# Chemistry of a minibinder interface with PyrR

Any binder at this site on the bifunctional protein PyrR faces a mixed surface. A helix, a strand edge and nearby loops present hydrophobic side chains and backbone groups among charged residues, and each calls for a different kind of partner.

Target sequence: MSASHDAERAGSARDRAHDDGGGGDARTVLDDQDISRALTRITHEILERNRDSAGLVLLGIPTRGVHLARRIAQRMSDVEDRAITAGALDVTMYRDDLRLKPARALEHTEIPDDIDGKVVVLIDDVLFSGRTIRAALDALTELGRPKAVQLAVLIDRGHRELPIRADFVGKNLPTSLVEQVKVRLTESDGSDAVSITGGQA

Starting minibinder sequence: MRRVFVQDDEGIYIYWPEDLEEVRRILESYRGERTAVKVVFENGRPTPWFILDEDMNLSDVDRTLSFDEYLEYVDERQ

Modelled complex:
């Protein structure tokens, strides 16, 4: 306890939307320009794989997945010269620990008119184990009958439950199990960056 | 059975088969490919994900089944 910095983890009391100086060995692996280029590339890859954008529905997984989805939708709108919006898919009530206590609040779900027969592109910030994506599949099929689901993530860490994989990846960052990947986005965190903190065992 | 998920290099396709014969037809359409398959039954219970290999064998972490053995596995659980 004598070392005053022993409890100093990145983003201690100020790790919310404002950067508070982070822990000692955080390193930035993507800056705002890197994120922008990755999202532009992901947008074009989605359109290339899905020739008819009218058959697409973009859904972000809260919180940061929604910000990313909206950025992608704006880019896609510019490319297609028409208004394309992103929705949001809250998967909280589809996780195992919550199914025995029905939640009334789907407050972050904003589903476009009709997902039936569509290709739904789910957008998330980090793919780690795939548990969030599994919950998202359960949620989607309770809400409608999409034809297919594709997954876009800004970061893929490579530690997923088989066989979930992302179809569109901003950056592959294979990390050890003790490392943490943090995505910051202006909409929620005040700045755009991806950083890795080394496990401070 | 309620849903069949098939993951290939294009994404996760979702099918709504009415019976086991439809499941057979869906999976046979992937012959020669390597995909992942999950079935969710009418009661909402899912199978594990299985890898459907190029020769139509299905494996998970515990076992490998021939295609016919897999269809029986699904039939017994619906």
């Amino acid at each position: 306890m004598s070392a005053s910095h022993d409890a100093e983890r990145a983003g201690s009391a100020r790790d919310r939307a404002h950067d508070d100086g982070g822990g000692g060995d955080a390193r930035t692996v993507l800056d705002d320009q890197d994120i922008s280029r990755a999202l532009t590339r992901i947008t074009h890859e989605i359109l290339e794989r899905n020739r008819d954008s009218a058959g697409l529905v973009l859904l972000g997984i809260p919180t940061r997945g929604v910000h990313l989805a909206r950025r992608i939708a704006q880019r896609m709108s510019d490319v297609e010269d028409r208004a394309i919006t992103a929705g949001a898919l809250d998967v909280t009530m589809y996780r195992d620990d919550l199914r025995l206590k029905p939640a009334r609040a789907l407050e972050h779900t904003e589903i476009p008119d009709d997902i039936d027969g569509k290709v739904v592109v789910l957008i998330d910030d980090v793919l780690f184990s795939g548990r969030t994506i599994r919950a998202a599949l359960d949620a989607l099929t309770e809400l409608g009958r999409p034809k297919a689901v594709q997954l876009a993530v800004l970061i893929d860490r490579g530690h997923r439950e088989l066989p979930i994989r992302a179809d569109f990846v901003g950056k592959n960052l294979p990390t050890s199990l003790v490392e943490q990947v943090k995505v910051r986005l202006t909409e929620s965190d005040g700045s755009d960056a991806v950083s890795i903190t080394g496990g401070q065992a | 059975m309620r849903r069949v998920f098939v993951q290939d290099d294009e994404g996760i396709y979702i099918y709504w088969p009415e019976d086991l014969e439809e499941v057979r037809r869906i999976l046979e359409s992937y012959r020669g490919e390597r995909t992942a398959v999950k079935v969710v039954f009418e009661n909402g219970r899912p199978t594990p994900w299985f890898i459907l290999d190029e020769d139509m064998n299905l494996s998970d972490v515990d076992r490998t089944l021939s295609f016919d053995e897999y269809l029986e596995y699904v039939d017994e659980r619906q």

Each candidate was made from the best design so far, the current lead, and compared with it. All structures and binding effects described here were predicted by computation, not measured.

## The strand pair and the helix face

In the first candidate, Q7I, I12L and I14E made the modelled interaction far weaker, with no reliable placement on the target. Binder Q7, in strand 1, had hydrogen-bonded to the backbone of target R165. In strand 2, I12 and I14 had touched target L137 and T141 while their backbones paired with V149 and K147. Losing a hydrogen bond or burying a carboxylate could each have been costly.

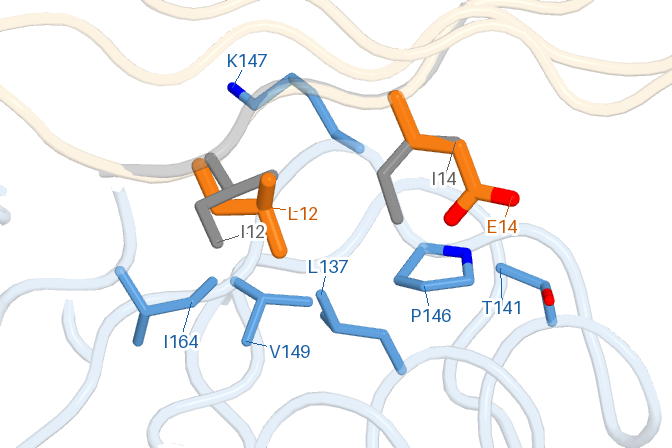
I14E and I12L overlaid on the earlier pose near target L137, T141 and V149, with old side chains gray, new ones orange and target residues blue. Dashes in these pictures mark polar contacts in a single prediction; the discussion ignores those that don't recur across predictions.

K38Y increased predicted affinity and was carried into the current lead. The lysine, in binder strand 3, had sat near the like charge of target R134. Tyrosine lay against that arginine instead, plausibly replacing repulsion with a favorable contact. Binder R3 and D9 gained salt bridges to target E142 and R165, and I12 gained contact with V149, although I14 lost its backbone bond to K147.

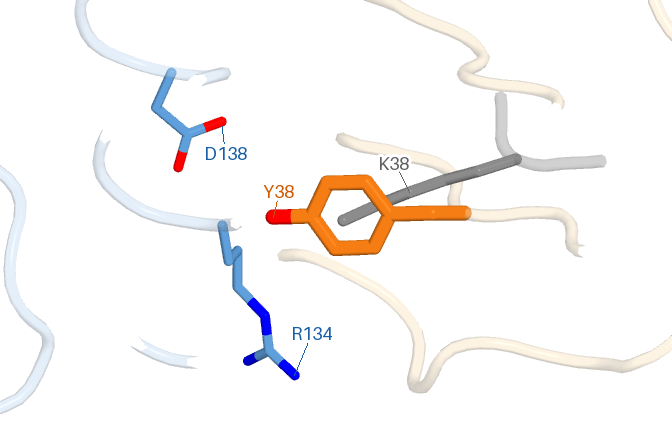
K38Y beside target R134 and D138.

Combining I14E with I51F lowered predicted affinity sharply and left the pose uncertain. Binder I14 had rested on target T141 and P146, and I51, in strand 4, on P163. Charge at one contact or extra bulk at the other may have been responsible.

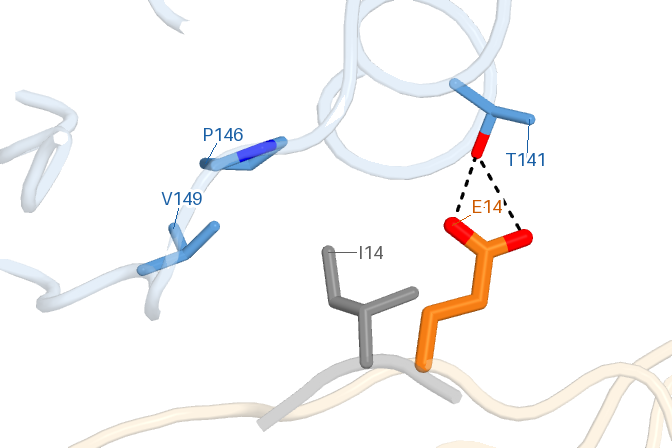
I14E near target T141, P146 and V149.

F5K with W49M also scored far below the current lead and could not be placed reliably. Binder F5, in strand 1, had covered target L137 and T141, while the loop residue W49 spanned L137, P163 and I164. Removing both rings probably stripped much of the cover from this hydrophobic patch.

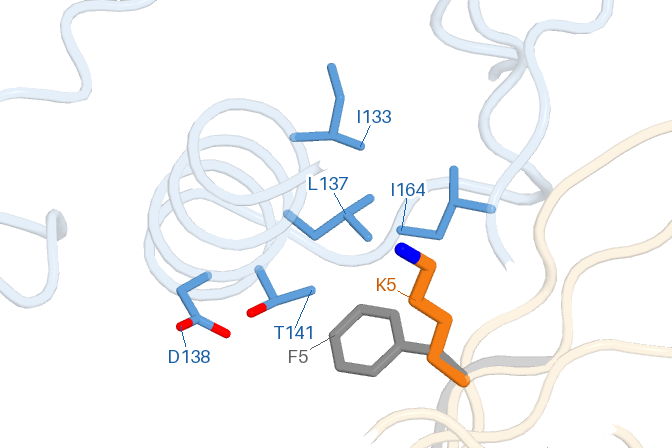
F5K overlaid on the earlier pose near target L137, D138 and T141.

F5K and Q7D together were predicted to be very harmful, and no dependable pose emerged. Lysine again replaced the ring over target L137. Aspartate, shorter than glutamine and normally not a hydrogen-bond donor, was unlikely to preserve the bond to the target R165 backbone.

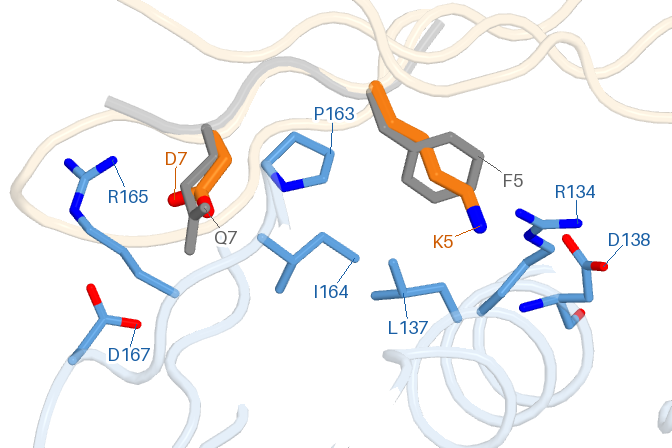
Q7D and F5K overlaid on the earlier pose near target L137, I164 and R165.

With R3H, I12M and W49Q, predicted affinity fell steeply and the binding mode was unresolved. Binder R3, in strand 1, had bonded to target T141 and E142, while I12 and W49 both touched L137. Several polar and hydrophobic contacts were altered at once, so the cause could not be assigned.

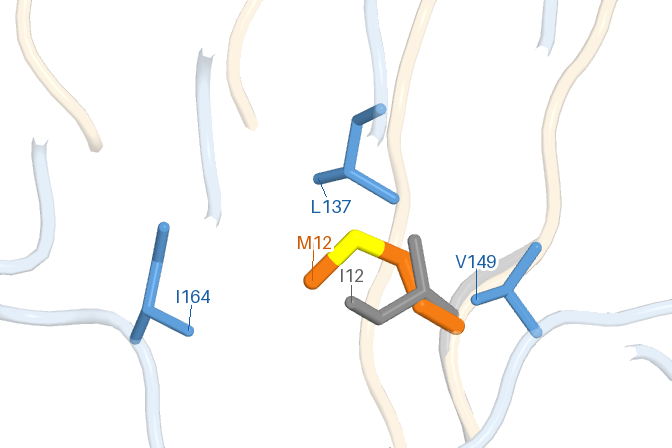
I12M among target L137, V149 and I164.

The candidate carrying F5Q and Y13F scored below the current lead. Binder F13 touched target A148 just as tyrosine had, but Q5 only grazed L137 and no longer covered T141. Binder W49 also lost L137, and R3 switched its salt bridge from target E142 to D138. These changes suggested the missing ring at position 5 as the likelier cause.

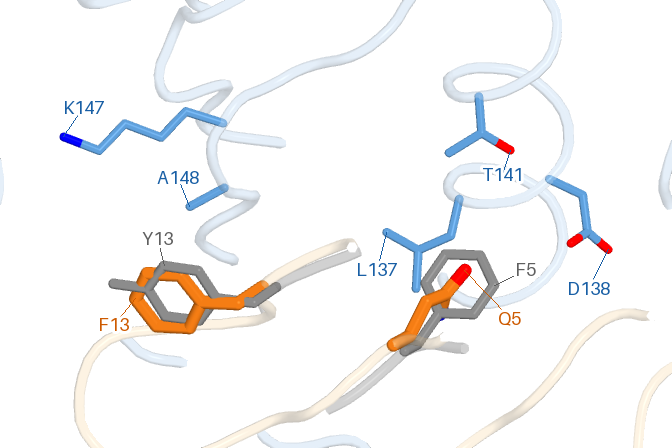
F5Q and Y13F near target L137, T141 and A148.

## The binder hairpin and the target strand edge

The modelled interaction weakened with Q7W and D9N. Binder W7 lay against target I164 and R165 and hydrogen-bonded to D167, but lacked glutamine's bond to the R165 backbone. In the binder loop, N9 lost aspartate's salt bridge to R165 and backbone bond to target R49. New contacts from binder I12 to target L151 and from W49 to L162 apparently did not compensate.

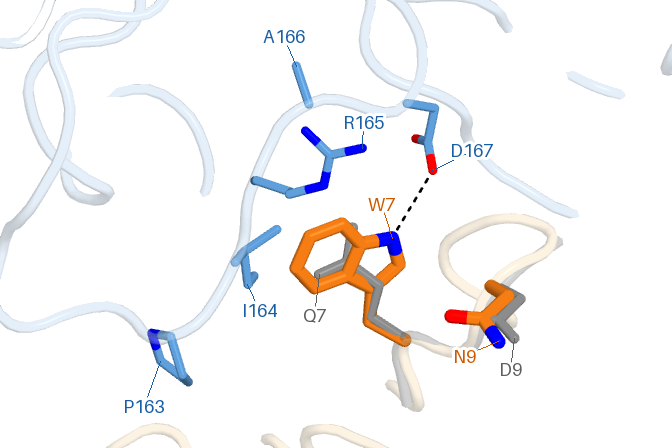
Q7W and D9N near target I164, R165 and D167.

I12G alone caused a large decrease in predicted affinity, with no trustworthy pose. Isoleucine had fitted against target L137 and V149 while pairing with the V149 backbone. Glycine could in principle keep that pairing, but it probably left a cavity and loosened the strand.

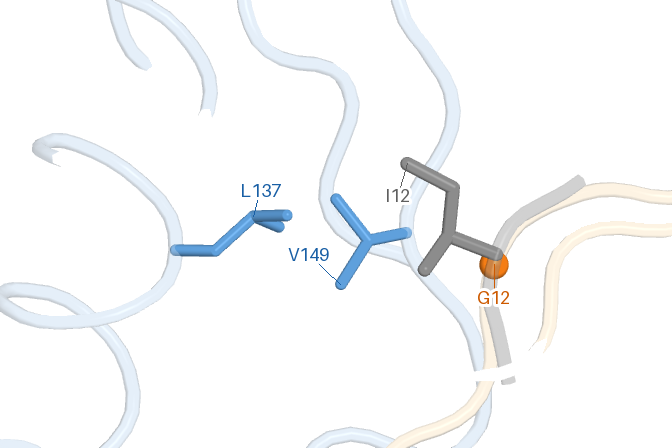
I12G beside target L137 and V149.

Predicted affinity was far lower with G11W and Y13F, and the complex was poorly defined. Binder G11, in strand 2, had only brushed target V149, Q150 and D167. Since F13 had previously preserved the contact with target A148, crowding or backbone strain from tryptophan seemed the likelier explanation.

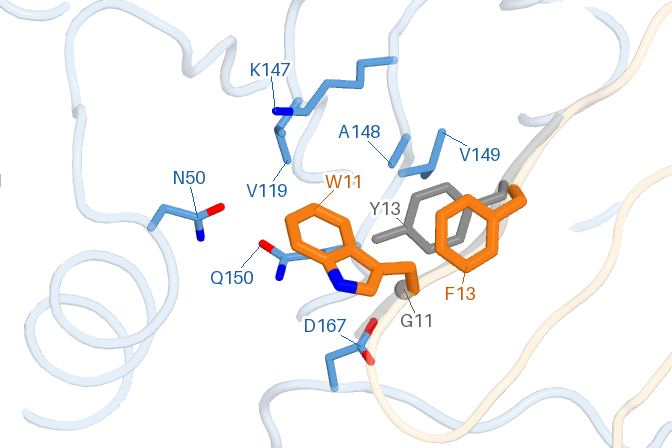
G11W and Y13F near target A148, V149, Q150 and D167.

On its own, I14N made the modelled interaction much weaker and the placement unreliable. Asparagine is close to isoleucine in size but polar, so the surface of target T141 and P146 appeared to need a nonpolar partner. That reading also fitted the candidates containing I14E.

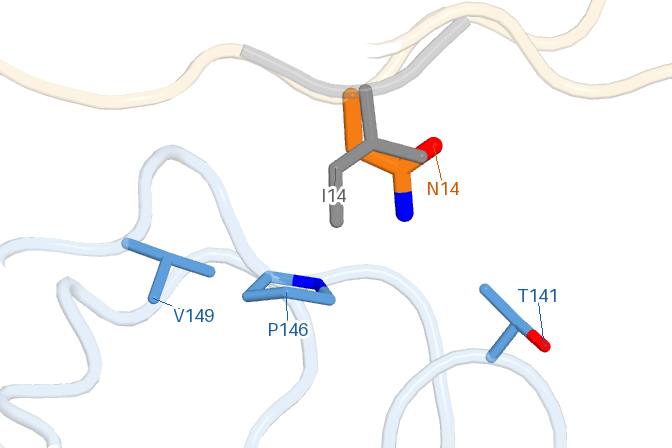
I14N near target T141, P146 and V149.

I12L with I14E scored far below the current lead, again without a settled pose. Leucine changed the branching against target L137 and V149, while glutamate brought charge to T141 and P146. Given the I14N result, glutamate might have sufficed to explain the loss, leaving leucine's effect unknown.

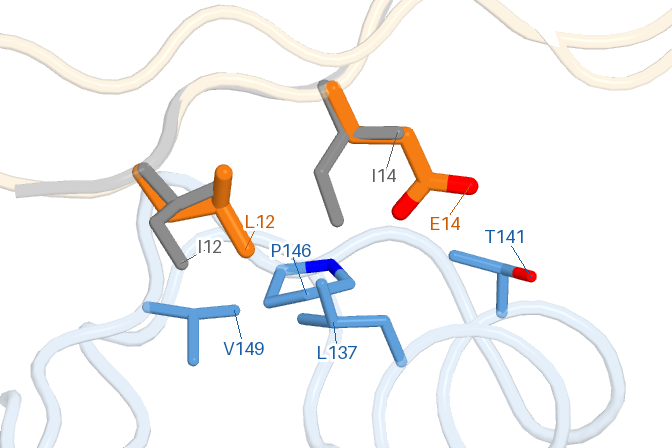
I14E and I12L overlaid on the earlier pose near target L137, T141, P146 and V149.

## Peripheral loops and the flanks of the interface

R3K and E10H raised predicted affinity, and both entered the current lead. Binder K3 kept the hydrogen bond and close contact with target T141 but lost the salt bridge to E142. In the loop, H10 retained glutamate's backbone bond to target Q150. The contacts did not explain the gain.

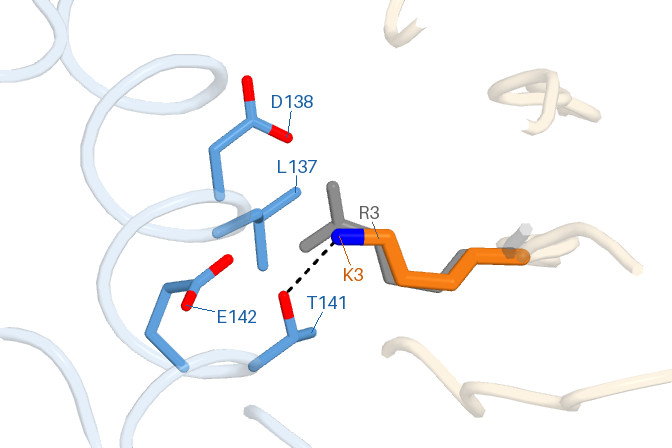
R3K near target D138, T141 and E142.

D8W, I12M and W49I were jointly predicted to be harmful. At the end of binder strand 1, W8 lost the backbone bond to target R165. Binder M12 kept target L137 and V149 but lost I164, and I49 exchanged L137 for R134 while retaining P163 and I164. A new backbone bond from binder T47 to R134 apparently did not offset these losses.

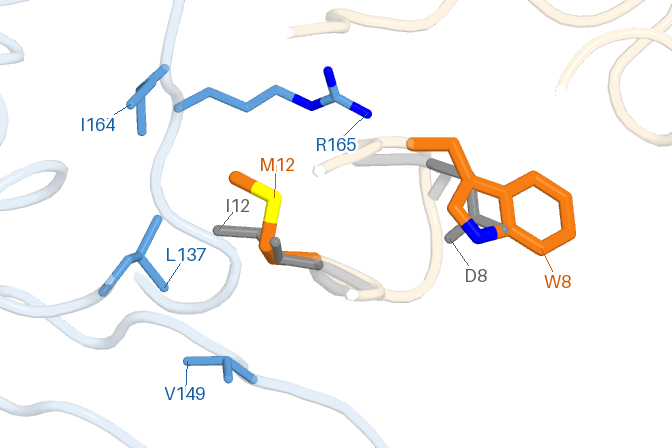
I12M and D8W near target L137, V149, I164 and R165.

Predicted affinity decreased greatly with Q7Y, D9S and Y38I. Binder Y7 touched target P163 and I164, but the links from positions 7, 8 and 9 to R165 disappeared. Binder I38 scarcely reached target R134, and W49 lost L137, although K3 gained a salt bridge to D138. Loosened contacts with both arginines plausibly contributed.

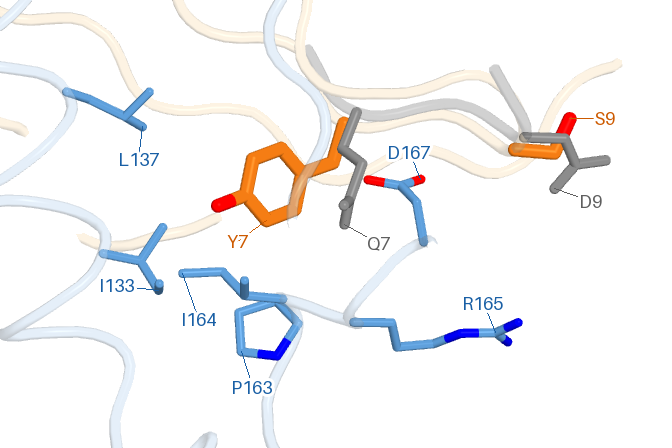
Q7Y and D9S near target P163, I164 and R165.

F5W, Q7A and P46M left the modelled interaction far weaker and the pose in doubt. Tryptophan enlarged the ring over target L137 and T141, alanine removed the side-chain bond to R165, and methionine replaced a binder loop proline that had touched R134. None could be singled out.

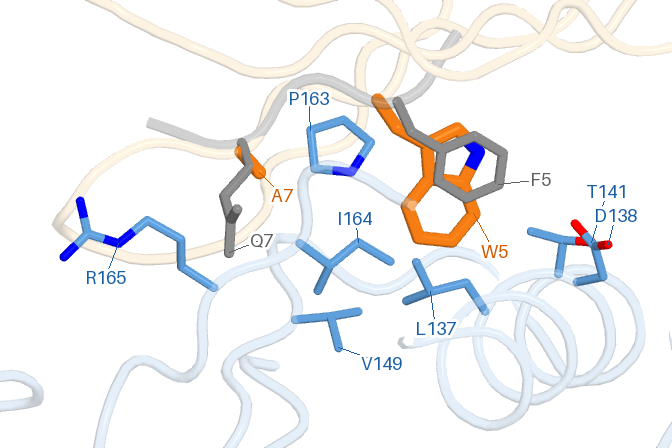
F5W and Q7A near target L137, T141, I164 and R165.

H10K, A36P and V74L together scored above the current lead and were retained. Binder K10 preserved the backbone bond to target Q150, and L74, in helix 2, made no lasting target contact, like the valine before it. In strand 3, P36 settled against target P163, which alanine had only skimmed. Binder Q7 added a hydrogen bond to R165, and R34 bonded to the P163 backbone, although R34 also approached the like charge of R165 and D9 lost its salt bridge. A closer fit around P163 was a plausible but unisolated cause.

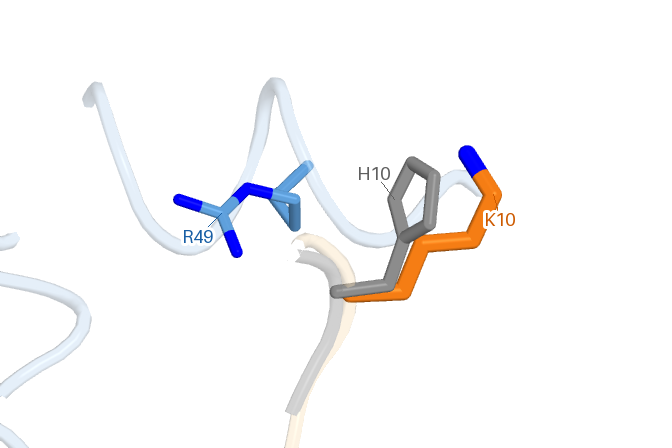
H10K near target R49.

## The assembled interface

This candidate was the best overall. It differed from the start by R3K, E10K, A36P, K38Y and V74L, with a confidently modelled interface and far higher predicted affinity.

Final sequence: MRKVFVQDDKGIYIYWPEDLEEVRRILESYRGERTPVYVVFENGRPTPWFILDEDMNLSDVDRTLSFDEYLEYLDERQ

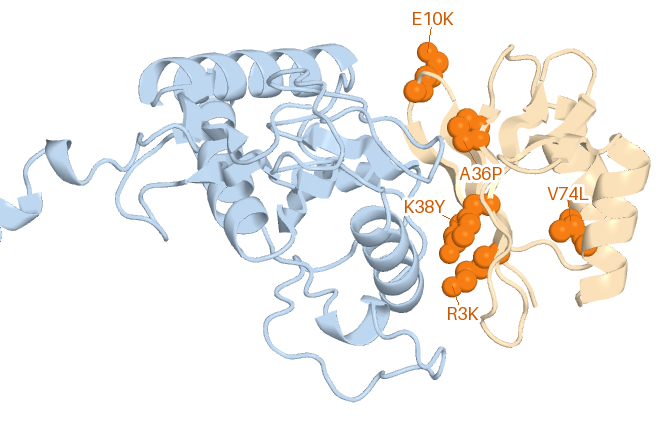
The final complex, with the target pale blue, the binder pale orange and side chains that differ from the start as orange spheres.

The predictions favored a hydrophobic center over target L137, T141 and V149, supplied by nonpolar side chains at binder positions 12 and 14 and aromatic rings at 5 and 49. Single mutations supported I12 and I14 directly, whereas evidence for the rings came from combinations. Around this center, they favored backbone pairing with target V149, glutamine at binder position 7 to bond with R165, and tyrosine at 38 to lie against R134 and bond with D138. Proline at 36 against target P163 had more tentative support, and binder positions 3 and 10 accepted lysine.

The predictions argued against glycine at binder position 12, polar or charged residues at 14 and probably 5, and a positive charge at 38. Less certainly, they disfavored bulk at 11 and changes at 7 and 8 that gave up hydrogen bonds to target R165.